# Side-chain edits in a minibinder against COQ7

The target is the ubiquinone biosynthesis protein COQ7 from Bacillota.

Target sequence: MMNHILRLKEFYLLEMFQLTLYESQMGALQNEYIKHAYERMIELERHHVDFYKEIIIKYGEDVPIFSGGLASLAGHILGDVALDLTTAENRYKFGIAVETKAIEMYRTFIVENWEYPDIQKRAWHNMIDEEFHLLWYKDNLNHTTSLVQST

Starting binder sequence: MSDDDDDDLDERVERAFREMMSATNEEEVEEAAERALSELDDDNPEVSFFLRFVLLPLKAYFRDR

Computed backbone of the complex, before any changes:
Amino acid sequence: MMNHILRLKEFYLLEMFQLTLYESQMGALQNEYIKHAYERMIELERHHVDFYKEIIIKYGEDVPIFSGGLASLAGHILGDVALDLTTAENRYKFGIAVETKAIEMYRTFIVENWEYPDIQKRAWHNMIDEEFHLLWYKDNLNHTTSLVQST
Amino acid sequence: MSDDDDDDLDERVERAFREMMSATNEEEVEEAAERALSELDDDNPEVSFFLRFVLLPLKAYFRDR
């Protein structure tokens, strides 16, 4: 019980970070195709955040508000120009790194929580969403100039 | 205990995190992360996890620049 509660809080922070990272990355864009793709990713990340918030509460725990605020701040800062991520290439490379680590975490989490079907099933859905985000980033890194001046 | 003590932990964590974000190379980000984690390890396990998570893509970013 306590180990998977800590894991749920860890995933809440991860998802808060991803949400604000993608919101900040989208906020600097003018290309409609790329903005629409980010809108879809952001919608999924909000559903991920809502799931972890709701399941933490369901288990009688407090959502880690201070820690979530720190994760959101990190996402905002890294999604802004702090690491020169406004170029399409750097944005996609960072997205690949983030999604790759998130997927690795999801694989471990699913195995560790095999005995909790409601958590495990949702974690599978969330991991598959991250796999599509990763594929999207990789494809766009390969075609940065063909989407035009997507910066 | 004073308000400065409560303030101390939150401000130290935030400062250490901002130091990680200000790093310009892989060595600087690792050093900032080690300072942040040394202040947190037993008291804030979900934050410690998050800092380790963020460290990995930051290191990859600097390594590939």

All structures and effects on binding described here are computed predictions, not laboratory measurements.

## Phe53→Tyr

The Phe53→Tyr mutant is predicted to bind worse than the starting design. In the binder's third helix, Phe53 lies against target Leu14, Phe17, Lys101 and Met105. The mutant cannot be placed reliably, but burying a hydroxyl in this largely nonpolar site is a plausible cost.

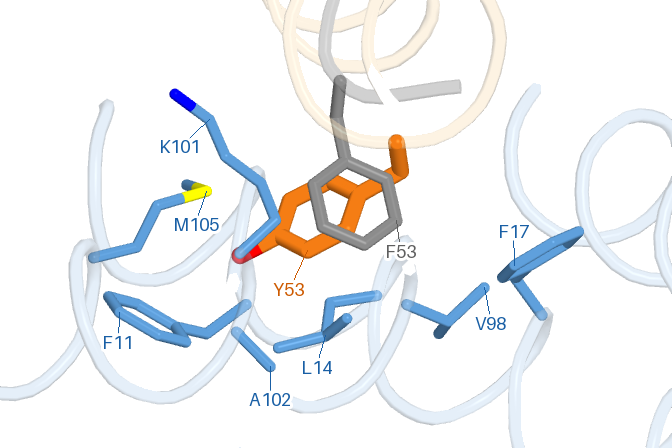
Phe53→Tyr near target Leu14, Phe17, Lys101 and Met105, with the old side chain gray, the new one orange and target residues blue. The close-ups each come from a single predicted structure, whose polar contacts are dashed; the text counts only contacts that most of the models share.

## Glu46→Asp

Glu46→Asp also ranks lower. Binder Glu46, early in helix 3, rests on target Leu13, and the mutant's pose is uncertain. The shorter aspartate may offer that leucine less hydrocarbon while holding its charge closer to the backbone.

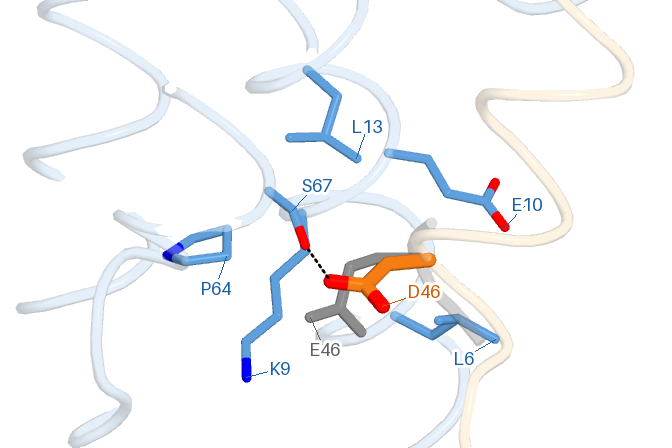
Glu46→Asp near target Lys9, Leu13 and Ser67.

## Phe50→Asp

With Phe50→Asp, predicted binding is much weaker. The binder's ring sits among target Leu13, Phe17, Ala71 and Ala74, and no dependable pose emerges without it. Aspartate would both underfill this hydrophobic site and bury a charge.

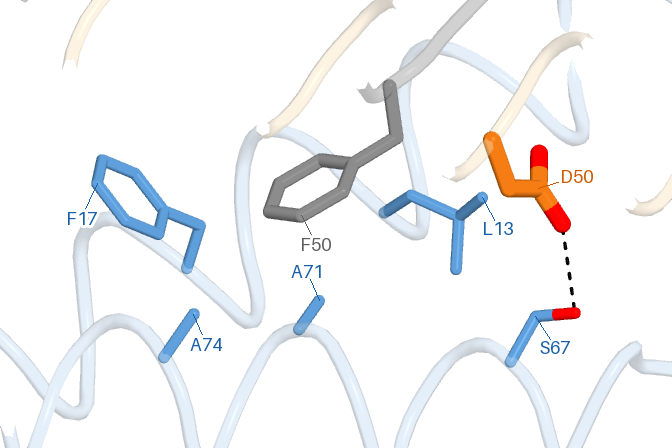
Phe50→Asp among target Leu13, Phe17, Ala71 and Ala74.

## Leu58→Met

Leu58→Met is predicted to be deleterious. Leu58 of binder helix 3 only grazes target Leu78 and Phe94, and the mutant has no well-defined placement. Such light contacts do not explain the cost of a conservative edit.

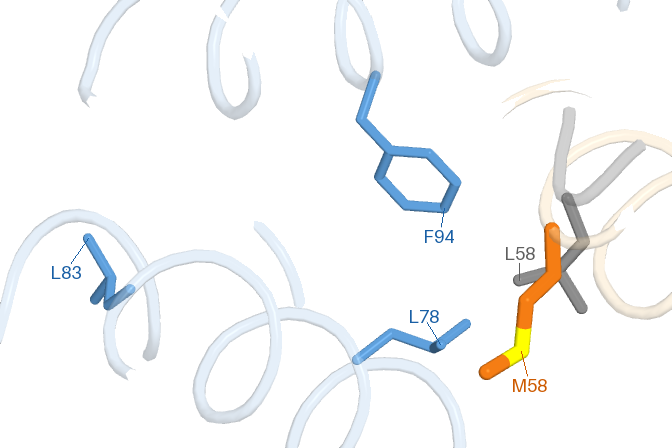
Leu58→Met beside target Leu78, Leu83 and Phe94.

## Phe17→Tyr

The Phe17→Tyr mutant is far less likely to bind, by the model. In binder helix 1, Phe17 contacts target Leu70 and Ala74. The new pose is unreliable, but neither neighbour has a side chain that could satisfy a hydroxyl, which may account for the penalty.

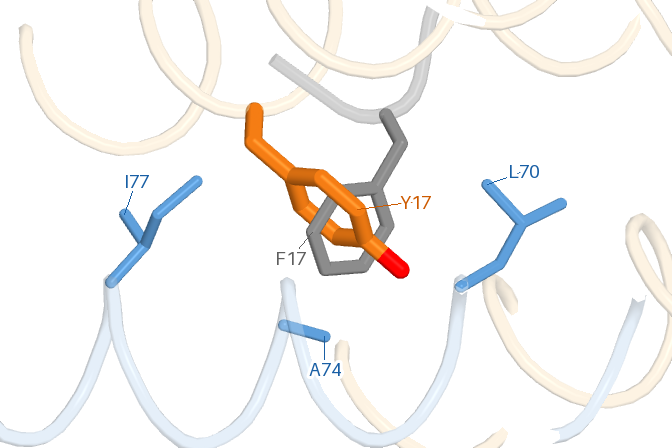
Phe17→Tyr beside target Leu70, Ala74 and Ile77.

## Met21→Ala

Met21→Ala is predicted to bind better and becomes the current lead. In binder helix 1, methionine presses on target Ile77 and Leu78, whereas alanine only brushes these, Ala82 and Leu83. Binder Leu58 now engages target Phe94, although binder Phe17 leaves target Leu70. Removing bulk may let the helices settle more closely on the target.

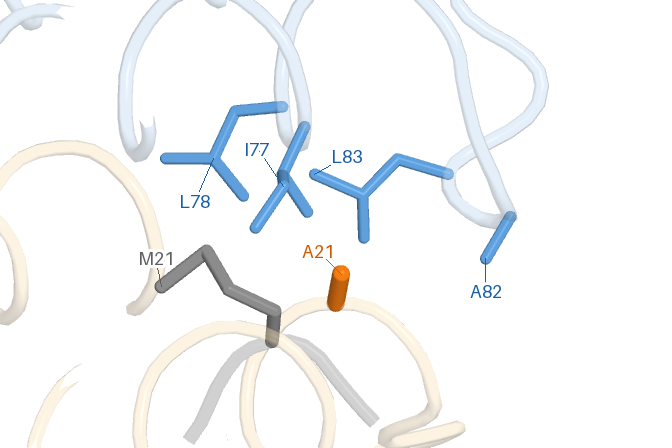
Met21→Ala facing target Ile77, Leu78, Ala82 and Leu83.

## Leu58→Gln

Leu58→Gln ranks far below the current lead. Binder Leu58 now nestles against target Leu78, Leu83 and Phe94, and glutamine retains only Phe94. A polar amide is probably a poor match for this oily cluster, and the earlier methionine result suggests that leucine's shape also matters.

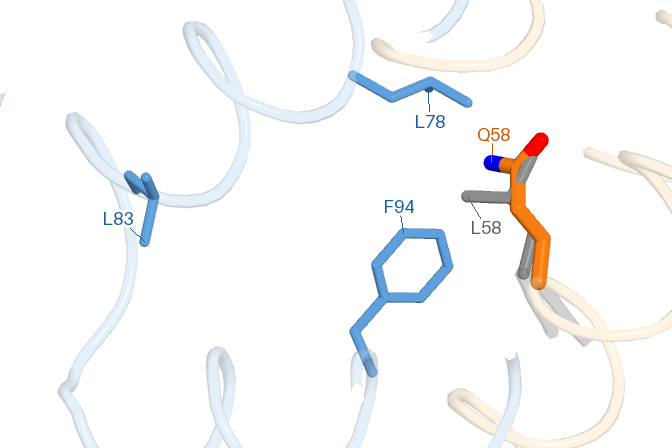
Leu58→Gln beside target Leu78, Leu83 and Phe94.

## Pro57→Tyr

Predicted binding falls sharply with Pro57→Tyr. Pro57, within binder helix 3, sits against target Ala97 and Val98. The mutant yields no trustworthy pose, and a large phenol ring may not fit where the two helices come so close.

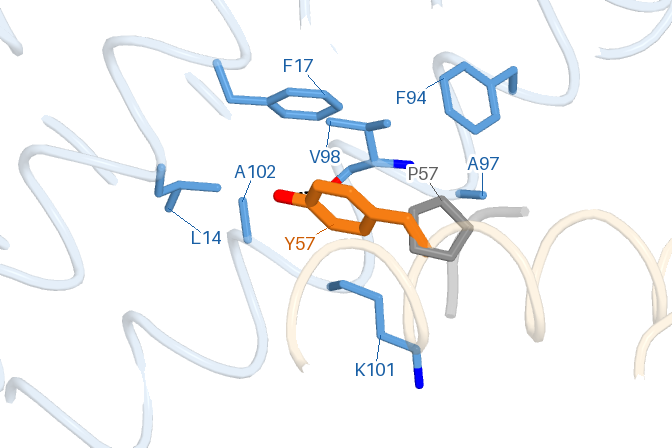
Pro57→Tyr near target Phe94, Ala97, Val98 and Lys101.

## Ala21→Val

Ala21→Val is predicted to bind worse. Binder Val21 makes firmer contact than alanine with target Ile77, Leu78 and Ala82, so added contact is not necessarily a gain. Both valine and methionine rank below alanine, suggesting that this position needs a small side chain.

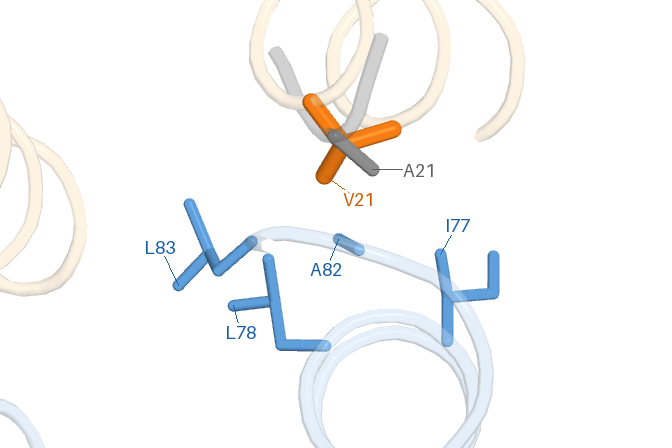
Ala21→Val facing target Ile77, Leu78, Ala82 and Leu83.

## Phe50→Tyr

Phe50→Tyr is predicted to be strongly deleterious. Binder Phe50 occupies the site lined by target Leu13, Phe17, Ala71 and Ala74, and the mutant's placement is uncertain. Together with the aspartate result, this suggests that the site resists polar groups even on an aromatic ring.

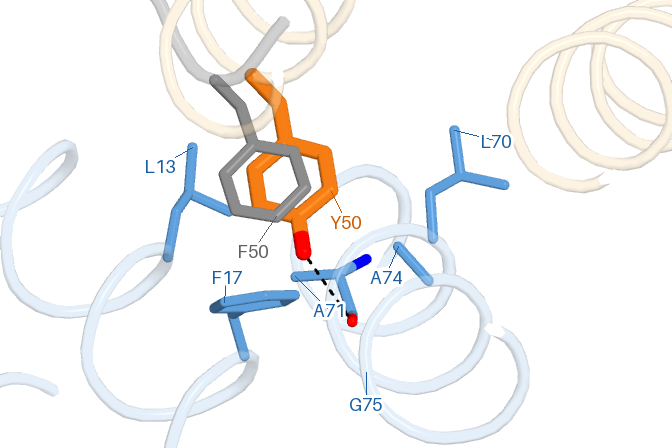
Phe50→Tyr among target Leu13, Phe17, Ala71 and Ala74.

## Arg65→Tyr

The Arg65→Tyr mutant ranks much lower. At the binder's C-terminal tail, Arg65 has no persistent target partner, whereas Tyr65 touches target Lys93 and forms a backbone hydrogen bond with it. These added contacts leave the drop unexplained.

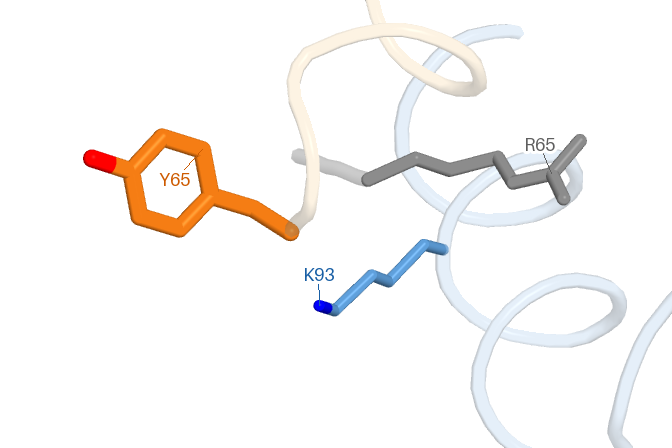
Arg65→Tyr near target Lys93, with the old binder laid onto the new pose.

## Pro57→Val

With Pro57→Val, predicted binding is much stronger, and the mutant becomes the current lead. Valine keeps proline's contacts with target Ala97 and Val98 and adds Phe94 and Lys101. Elsewhere, binder Leu9 gains target Leu70, and binder Glu46 and Val47 reach target Ser67. Valine probably fills the site without tyrosine's bulk, and it restores a backbone NH that may steady helix 3.

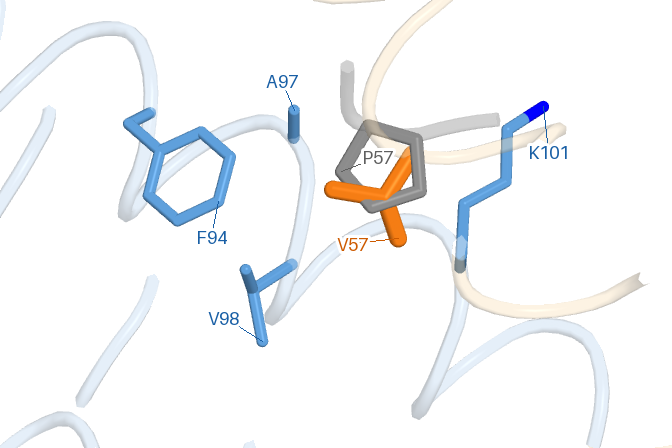
Pro57→Val against target Phe94, Ala97, Val98 and Lys101.

## Phe17→Gln/Phe49→Leu

Phe17→Gln/Phe49→Leu is predicted to bind far worse. Binder residue 17 moves from target Ala74 to Leu73, while residue 49, in helix 3, keeps target Glu10 but trades Met105 for Leu6. The pose shifts: binder Phe50 picks up target Leu14, Leu70 and Leu73, and binder Leu9 and Asp10 lose target Phe66. The two rings may help hold the binder in register, but their effects cannot be separated.

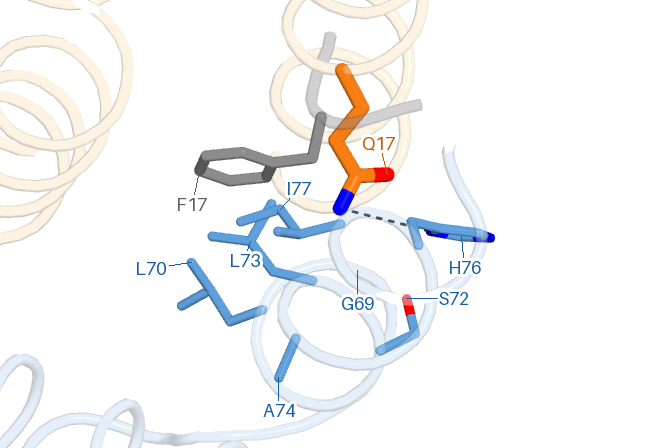
Phe17→Gln near target Leu70, Leu73, Ala74 and Ile77.

## Phe50→Tyr/Val54→Ile

Phe50→Tyr/Val54→Ile ranks below the current lead. Binder Tyr50 keeps target Leu13, Phe17 and Ala71 but loses Ala74. One turn along, Ile54 bears on target Phe17 and Leu78, which valine only skims. Binder Leu9, Pro45 and Glu46 also lose contacts. Tyrosine is the likelier liability, given its earlier result, and the effect of isoleucine alone is unknown.

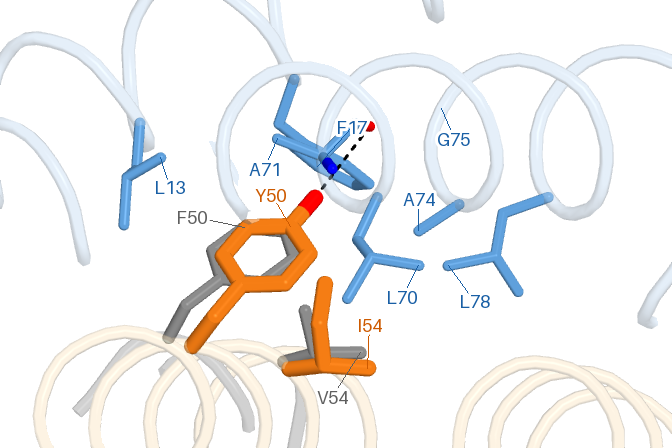
Phe50→Tyr/Val54→Ile near target Leu13, Phe17, Ala71, Ala74 and Leu78.

## Asp10→Glu/Leu51→Phe

Asp10→Glu/Leu51→Phe is predicted to be neutral and is not carried forward. In binder helix 1, residue 10 exchanges target Phe66 for Leu70. Binder residue 51 makes no lasting target contact as either leucine or phenylalanine, consistent with the unchanged outcome.

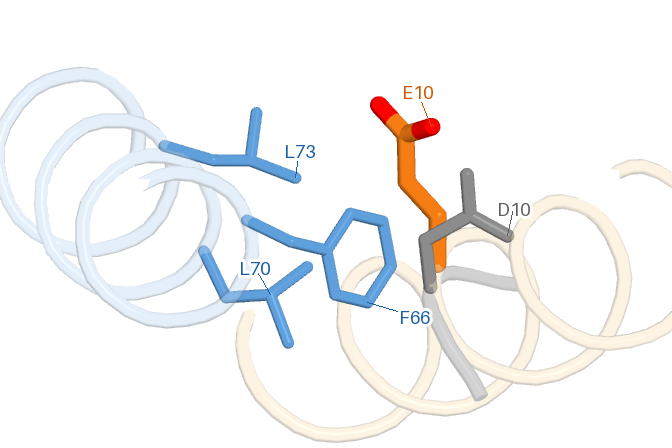
Asp10→Glu beside target Phe66, Leu70 and Leu73.

## Asp10→Glu/Phe50→Leu

Asp10→Glu/Phe50→Leu is predicted to be beneficial, and both edits enter the current lead. Binder Glu10 now spans target Phe66 and Leu70. Leu50 contacts target Leu70 and Ala71, giving up the ring's contacts with Leu13, Phe17 and Ala74. Binder Phe49 takes up target Leu13, while binder Leu9, Glu46 and Val47 lose contacts. Since Glu10 also appears in the neutral pair, a smaller nonpolar residue at 50 may be the source of the gain, but neither edit is tested alone.

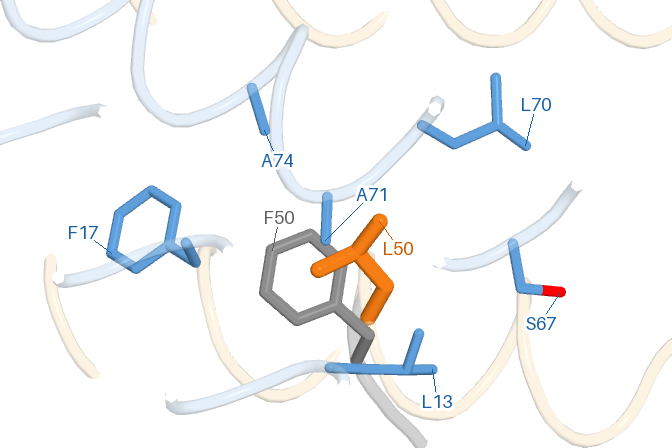
Phe50→Leu among target Leu13, Phe17, Leu70, Ala71 and Ala74.

## Glu46→Leu

Glu46→Leu ranks about level with the current lead and is not kept. Binder Glu46 touches target Leu13 and hydrogen-bonds to Ser67. Leucine cannot form that bond, but contacts both residues along with target Leu6, Lys9, Glu10 and Pro64. Broader packing may offset the lost bond, a compensation that aspartate would be unlikely to provide.

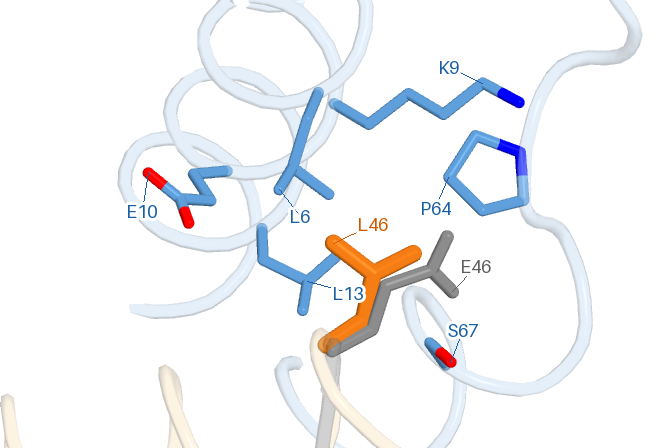
Glu46→Leu among target Leu6, Lys9, Glu10, Leu13, Pro64 and Ser67.

## Asp6→Glu

Predicted binding is essentially unchanged by Asp6→Glu, so Asp6 stays. Near the start of binder helix 1, either acid rests on target Phe66. A distant hydrogen bond appears between binder Tyr61 and target Asp84, without evident benefit.

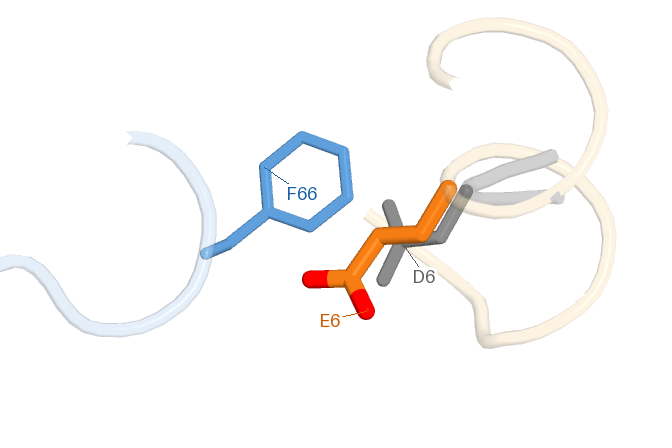
Asp6→Glu beside target Phe66.

## Phe17→Leu

Phe17→Leu is predicted to be neutral and is not adopted. Binder Leu17 keeps target Ala74 and adds Ile77, while binder Val54 loses target Phe17. Compared with the tyrosine and glutamine mutants, this suggests that the position needs nonpolar character more than an aromatic ring.

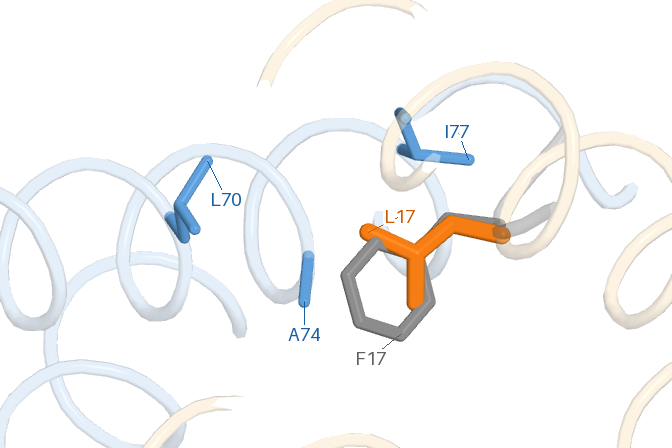
Phe17→Leu beside target Leu70, Ala74 and Ile77.

## Final design and interface preferences

The best design carries Asp10→Glu/Met21→Ala/Phe50→Leu/Pro57→Val. It is predicted to bind far better than the starting design, with a confidently modelled interface.

Final binder sequence: MSDDDDDDLEERVERAFREMASATNEEEVEEAAERALSELDDDNPEVSFLLRFVLLVLKAYFRDR

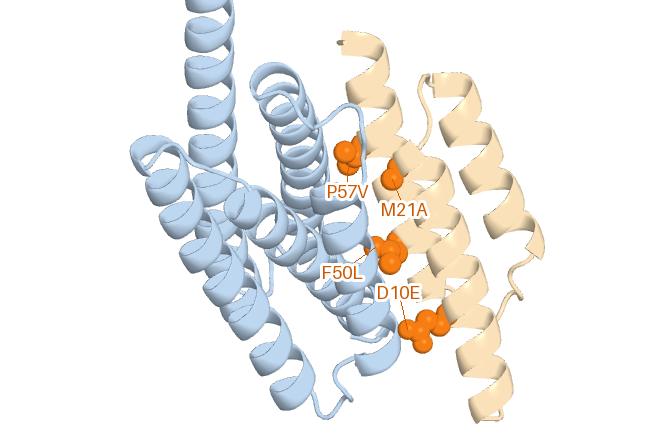
The final complex, with the target pale blue, the binder pale orange and side chains that differ from the start as orange spheres.

The predictions favor a mostly hydrophobic face built from binder helices 1 and 3. On helix 3, they favor leucine at 50 against target Leu70 and Ala71, at least when paired with Glu10, and phenylalanine at 53 against target Leu14, Phe17, Lys101 and Met105. Valine suits 57, over target Ala97 and Val98, and leucine suits 58, beside target Leu78 and Phe94. Binder Phe49, Val54 and Tyr61 extend this face, though none is edited alone.

On helix 1, position 17 takes phenylalanine or leucine against target Ala74, and position 21 does best as alanine near target Leu78 and Ala82. The rim is more permissive, accepting either acid at binder position 6 and glutamate or leucine at 46. Binder Arg65, which forms a salt bridge with target Asp84 in the final model, is preferred to tyrosine.

The predictions disfavor polar groups at binder positions 17, 50, 53 and 58, even a tyrosine hydroxyl on an existing ring. They also argue against extra bulk at 21, proline or tyrosine at 57, methionine at 58 and aspartate at 46. Overall, they favor nonpolar side chains sized to each site over simply adding contacts.